# Single changes to a minibinder against RsfS

The target is ribosomal silencing factor RsfS from Eubacteriales, a bacterial protein that keeps the two ribosomal subunits from joining.

Target sequence: MTSLELAKEAAKILDSKKGIDIQAIGVREVTTLADYFVIAAGGSGTQVKALADEVEFQFKQLGISPNHIEGHRSNTWILLDYGNVVVHVFLKETRDFYDLERLWQDGEQIDLSSVLE

The site spans a β-sheet face, neighbouring loops and a helical stretch near the target's C-terminus. The 73-residue minibinder meets it with two helices.

Starting binder: GIERHIRDLRRILNHAFRRGGYEAAVNYSAFLYRMIVRRMRENGVDSPEELARVRRVYEEELELLRERDEANR

Here is the predicted structure of the unmutated complex.
Amino acid sequence: MTSLELAKEAAKILDSKKGIDIQAIGVREVTTLADYFVIAAGGSGTQVKALADEVEFQFKQLGISPNHIEGHRSNTWILLDYGNVVVHVFLKETRDFYDLERLWQDGEQIDLSSVLE
Amino acid sequence: GIERHIRDLRRILNHAFRRGGYEAAVNYSAFLYRMIVRRMRENGVDSPEELARVRRVYEEELELLRERDEANR
């Protein structure tokens, strides 16, 4: 599974659990951190945790474990580090505040229309 | 090399500071600082000297941002 395919799979999973404003950004050329960032929001802390848990659960079924998880006790920002793909799940207010999309706006916006409902 | 990692670190810190001042820089950079160190290790840019230099830059940048935040009050 390529990094792009994994990023799209993460977006699909987030959408299946009603993730808000799901985006993927190709960042290989602009940062050392990843090839792709996948960013979504939840409307509550409970939803933030549920979204992150579902990505982790479904990726485990694919034999894919994260290198690290930051903020697993957080209601505002959970980061799932899968190496070339990093998944950010934010409380919507926290996402709006930090605006990580602006930080990496020089990256490639990935077309998710084929995987989102 | 190490210079791309340092650039990422500074970019992240300055963005967080612009969004929420010193408190934001501290709270949110820790996630990303630890990820930077993981990438340095994965890429073999992880000699004790290289890791110490990145830590020093992180600490120095946070101190500069703290001073800036105090001046802005």

On the target, the strands present Trp77, Leu79 and Val86 alongside acidic Glu70 and Asp81. One loop carries Val30 through Leu33, and the helical stretch supplies Phe97, Tyr98, Leu100, Leu103 and Trp104. Every structure and every verdict on binding here is computed, not measured. Each mutant makes one change to the running best, which at first is the starting binder.

## G20I

Binder Gly20 sits in the loop between helices 1 and 2, just brushing target Phe97. With isoleucine there, the mutant underperforms in silico by a wide margin. Ile20 only grazes target Tyr98, Asp99 and Arg102, and the binder shifts on the site. Binder Arg19 and Asn27 add contacts, but His5 and Arg11 lose hydrogen bonds to target Thr32 and Leu103, respectively. The loop may need a backbone shape that is easy for glycine and hard for a β-branched residue.

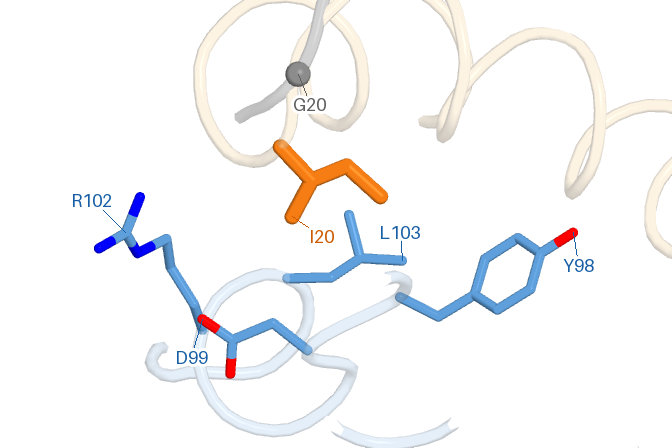
G20I near target Tyr98, Asp99 and Arg102, with the old binder laid onto the new pose, the old residue gray, the new one orange and target residues blue. Only one of the repeated predictions is pictured each time, with dashes for its possible hydrogen bonds; the description keeps to bonds found in a majority of the models.

## D8Y

On helix 1, binder Asp8 lies against target Thr31 and hydrogen-bonds to Thr31 and Thr32, including the Thr32 backbone. Tyrosine brings a large predicted loss. The mutant cannot be placed reliably on the target, so its contacts are unknown. A short carboxylate probably fits this threonine loop in a way that a bulky ring cannot.

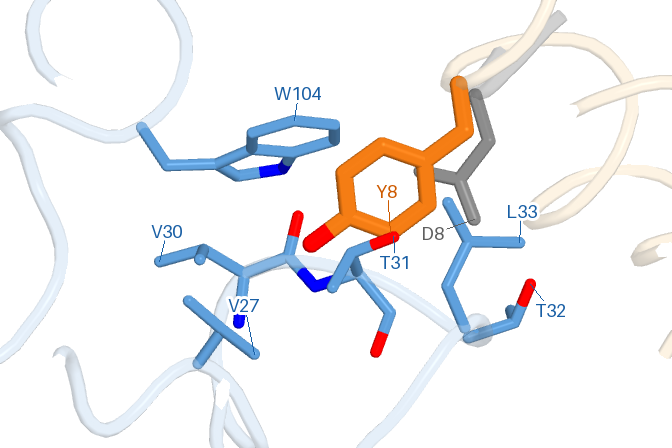
D8Y, laid onto the earlier design's pose, near target Val30, Thr31, Thr32 and Leu33.

## M35L

Binder Met35, on helix 2, rests against target Leu33, Leu79, Asp81 and Val86. The leucine mutant is predicted to bind more tightly and becomes the running best. Leu35 touches only Leu33 and Asp81. Elsewhere, binder Arg19 gains a salt bridge to target Asp99, and binder Arg34 settles against target Glu70. Leucine has less flexibility to give up on binding than methionine, which may help, as may these new contacts.

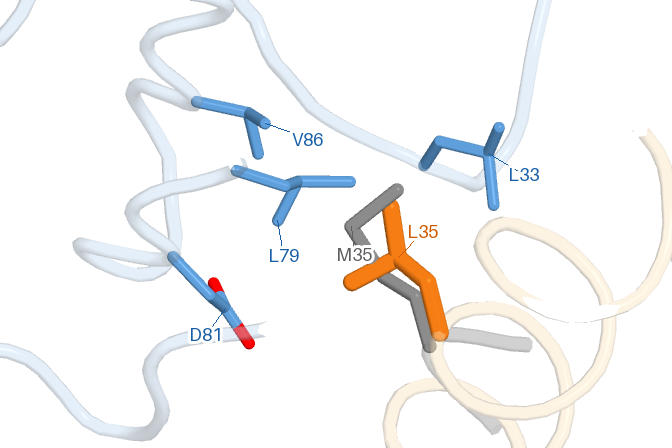
M35L among target Leu33, Leu79, Asp81 and Val86.

## Y28P

Binder Tyr28, on helix 2, nestles among target Trp77, Tyr98, Leu100 and Leu103. Proline leaves predicted binding about level, and the running best keeps tyrosine. Pro28 still meets Trp77 and Tyr98 but misses both leucines, and binder Arg34 loses its packing against target Glu70. The contacts do not explain why a smaller residue that usually disturbs helices costs so little.

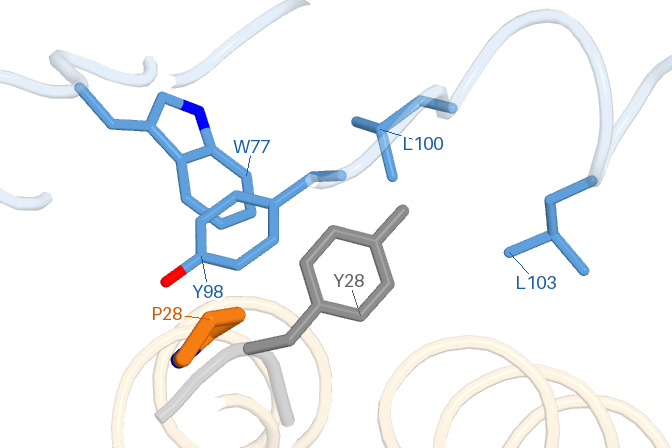
Y28P with target Trp77, Tyr98, Leu100 and Leu103.

## L35F

Binder Leu35 contacts target Leu33 and Asp81. Changing it to phenylalanine gives a predicted loss, so leucine stays. The ring keeps Leu33 and reaches target Leu79 and Val86, but leaves Asp81. Binder Phe31, Leu32 and Arg34 each give up some packing, which suggests that the rigid ring holds this part of helix 2 away from the sheet.

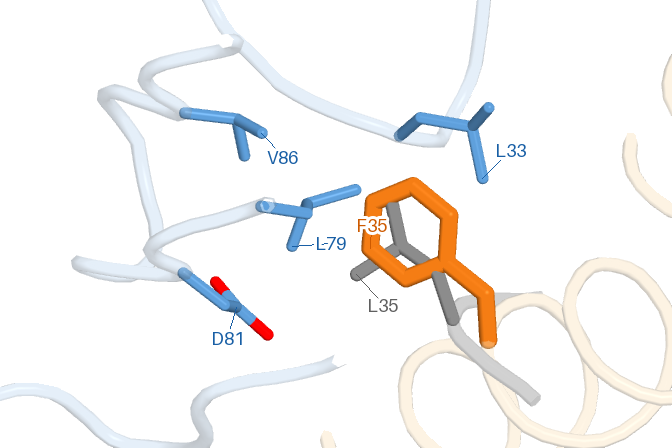
L35F beside target Leu33, Leu79, Asp81 and Val86.

## R34H

Binder Arg34, on helix 2, lies along target Glu70 and forms a salt bridge with it. The histidine mutant is predicted to bind more weakly. His34 touches target His68 instead, and among other rearrangements binder Arg39 loses its salt bridge to target Asp81. Shorter and mostly neutral, histidine is probably a poor partner for this acidic patch.

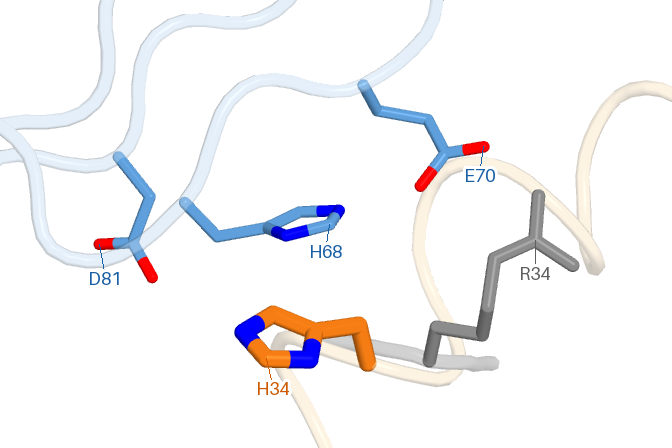
R34H with target His68, Glu70 and Asp81.

## R11H

From helix 1, binder Arg11 hydrogen-bonds to the backbone of target Val30 and Leu103, leans on Leu103 and forms a salt bridge with Asp106. Histidine here underperforms the running best in silico. His11 retains only the packing against Leu103, and binder His15 loses its hydrogen bond to the target Asp99 backbone. Histidine seems too short to reach arginine's polar partners.

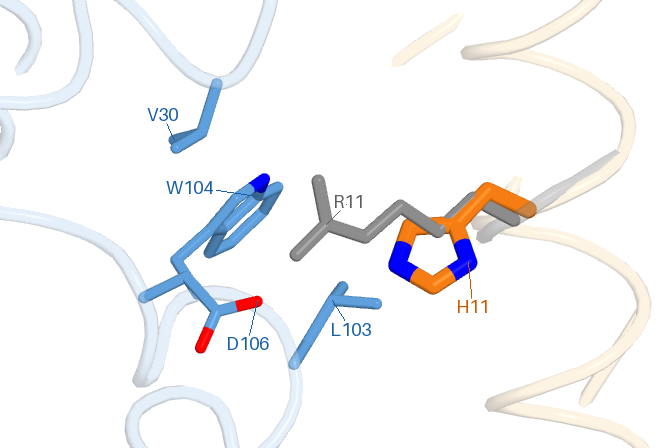
R11H near target Val30, Leu103, Trp104 and Asp106.

## G20W

Binder Gly20, in the loop, makes only glancing contact with target Phe97. With tryptophan, the mutant is predicted to bind far more weakly. Trp20 does lie against target Phe97, Tyr98, Leu100 and Leu103, and it hydrogen-bonds to the Tyr98 backbone. However, binder His15 loses its own bond to that backbone, and binder Arg11 loses its polar links to target Leu103 and Asp106. As with isoleucine, bulk in this loop appears to disturb the hydrogen bonds of helix 1, and the extra packing does not compensate.

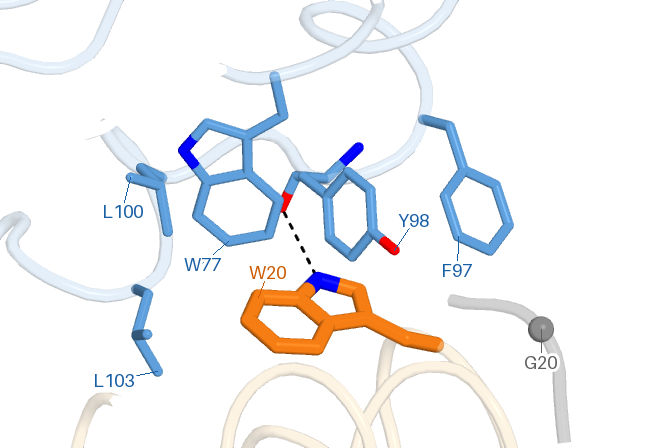
G20W with target Phe97, Tyr98, Leu100 and Leu103.

## R39W

Binder Arg39, on helix 2, touches target Leu33 and Gly83, hydrogen-bonds to both backbones and forms a salt bridge with Asp81. The tryptophan mutant underperforms severely in silico. No dependable arrangement of the complex emerges. The likely reason is that an indole can replace neither arginine's charge nor its spread of hydrogen-bond donors.

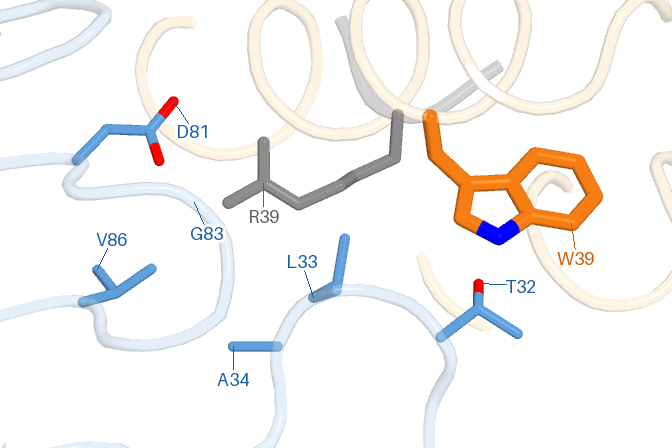
R39W near target Leu33, Asp81, Gly83 and Val86.

## Y28F

Binder Tyr28 sits against target Trp77, Tyr98, Leu100 and Leu103, and changing it to phenylalanine removes only its hydroxyl. The result is a predicted gain, and Y28F joins M35L in the running best. Phe28 keeps the same partners, while binder Arg19 loses its packing against target Asp99. The contacts offer no clear cause, though this nonpolar patch may prefer a ring with no polar group to bury. Proline also lacks the hydroxyl, but its shorter reach may cancel that benefit.

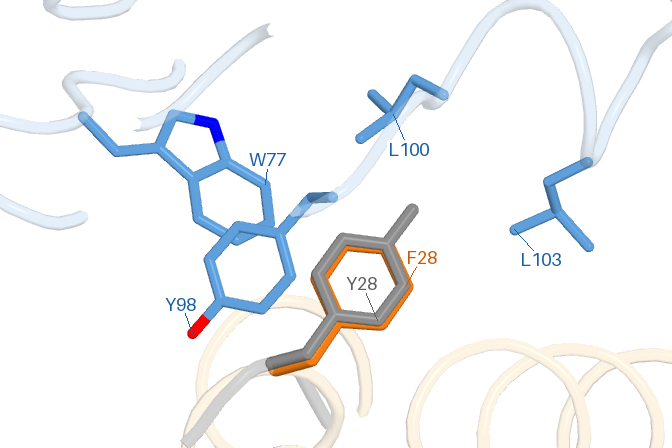
Y28F among target Trp77, Tyr98, Leu100 and Leu103.

## F31P

Binder Phe31, on helix 2, covers target Glu70, Gly71, Trp77 and Leu79. The proline mutant outperforms the running best in silico, and the change is carried forward. Pro31 touches only Glu70 and Trp77. Binder Arg38 picks up a salt bridge to target Glu70, while binder Arg11 stops leaning on target Leu103. Removing the ring may give that salt bridge room, or proline may bend the helix helpfully. Neither reading is certain, since proline normally destabilizes a helix.

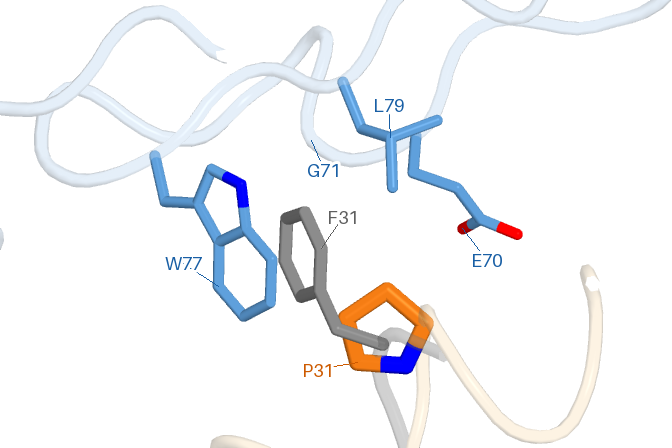
F31P with target Glu70, Gly71, Trp77 and Leu79.

## L35K

Binder Leu35 still rests on target Leu33 and Asp81. Lysine makes no appreciable difference to predicted binding and is not kept. Lys35 holds both contacts, adding a salt bridge to Asp81 and hydrogen bonds to the backbone of target Leu33 and Gly83. Binder Arg39 gives up Asp81 and Gly83 and turns to target Thr32 and Asn84. Lysine seems largely to take over its neighbour's role, leaving little net change.

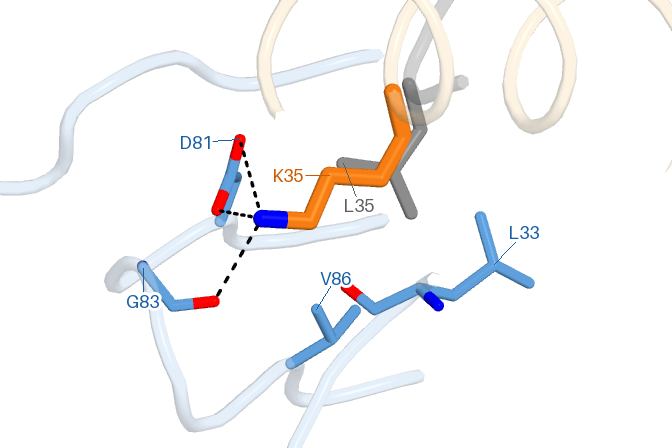
L35K beside target Leu33, Asp81, Gly83 and Val86.

## A24V

Early in helix 2, binder Ala24 touches target Phe97. The valine mutant performs on a par with the running best in silico, so alanine stays. Val24 reaches target Tyr98 as well as Phe97. The added contact may be too minor to matter, or may be offset by valine's lower preference for helices.

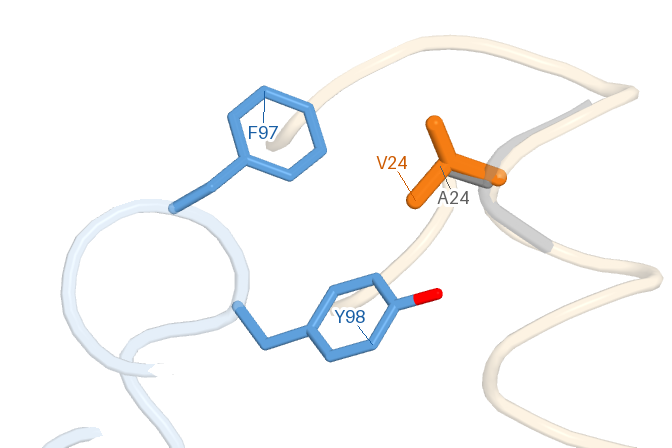
A24V next to target Phe97 and Tyr98.

## R11Y

Binder Arg11 now hydrogen-bonds to the backbone of target Val30 and Leu103 and pairs with Asp106. With tyrosine, predicted binding is essentially unchanged, and arginine is retained. Tyr11 loses Val30 and Asp106, but lies against Leu103 and keeps the bond to its backbone. Binder His15 and Arg19 each lose a hydrogen bond, while Arg19 gains packing. Reaching the Leu103 backbone, which histidine does not, may matter more than charge, although the two mutants come from different running bests.

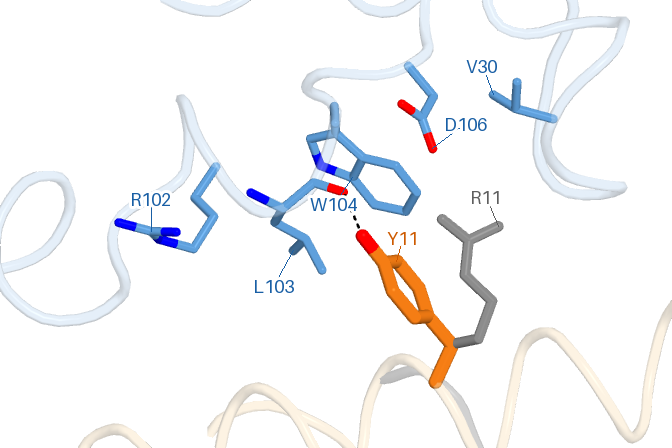
R11Y with target Val30, Leu103, Trp104 and Asp106.

## F28L

Binder Phe28 contacts target Trp77, Tyr98, Leu100 and Leu103. Leucine yields neither a clear predicted gain nor a loss, so phenylalanine remains. Leu28 keeps all these partners except Leu103, and binder Arg19 loses its salt bridge to target Asp99. The patch appears to accept a sizeable nonpolar side chain whether or not it is aromatic.

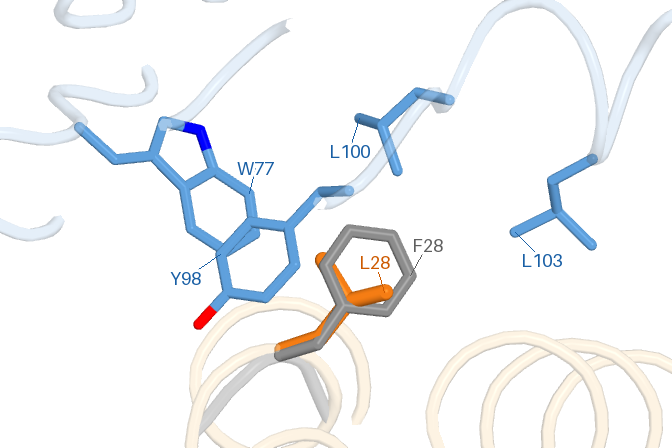
F28L among target Trp77, Tyr98, Leu100 and Leu103.

## R7W

Binder Arg7, on helix 1, only skims target Val30. The tryptophan mutant is predicted to bind about as tightly as the running best and is not carried forward. Trp7 likewise just grazes Val30, while binder Arg11 regains its packing against target Leu103. The position probably lies too near the rim for this change to count.

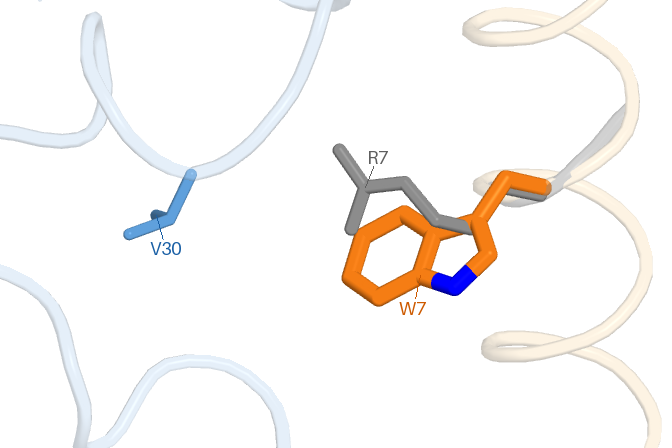
R7W near target Val30.

## The design with Y28F, F31P and M35L

The overall best carries Y28F, F31P and M35L, all on helix 2. It far outperforms the starting binder in silico, and its interface is modelled with confidence.

Final binder: GIERHIRDLRRILNHAFRRGGYEAAVNFSAPLYRLIVRRMRENGVDSPEELARVRRVYEEELELLRERDEANR

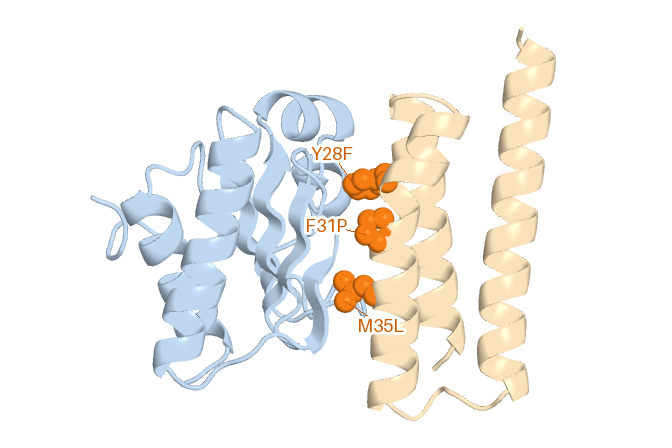
The whole final complex, with the target pale blue, the binder pale orange and the side chains that differ from the start as orange spheres.

## What the predictions favor against RsfS

On binder helix 1, the predictions favor side chains that hydrogen-bond to the target's loops and backbone. Short, polar Asp8 suits target Thr31 and Thr32, and position 11 does best with a long donor, arginine or tyrosine, that reaches the target Leu103 backbone. Binder His15 and Arg19 also bond to target backbone, though neither is varied here. In the binder's loop, glycine is favored at position 20.

On helix 2, they favor arginines facing target Glu70 and Asp81: binder Arg34 and Arg39, with the untested Arg38 alongside. Phenylalanine or leucine at position 28 suits the patch around target Trp77 and Tyr98. Compact proline is preferred to phenylalanine at 31, and leucine or lysine serves at 35 against target Leu33 and Asp81. Binder positions 7 and 24 tolerate the changes tried.

The predictions disfavor bulky replacements at binder positions 8, 20 and 39 most strongly, followed by histidine at 11 or 34 and phenylalanine at 35. Added hydrophobic contact tends not to improve predicted binding when it costs existing hydrogen bonds and salt bridges.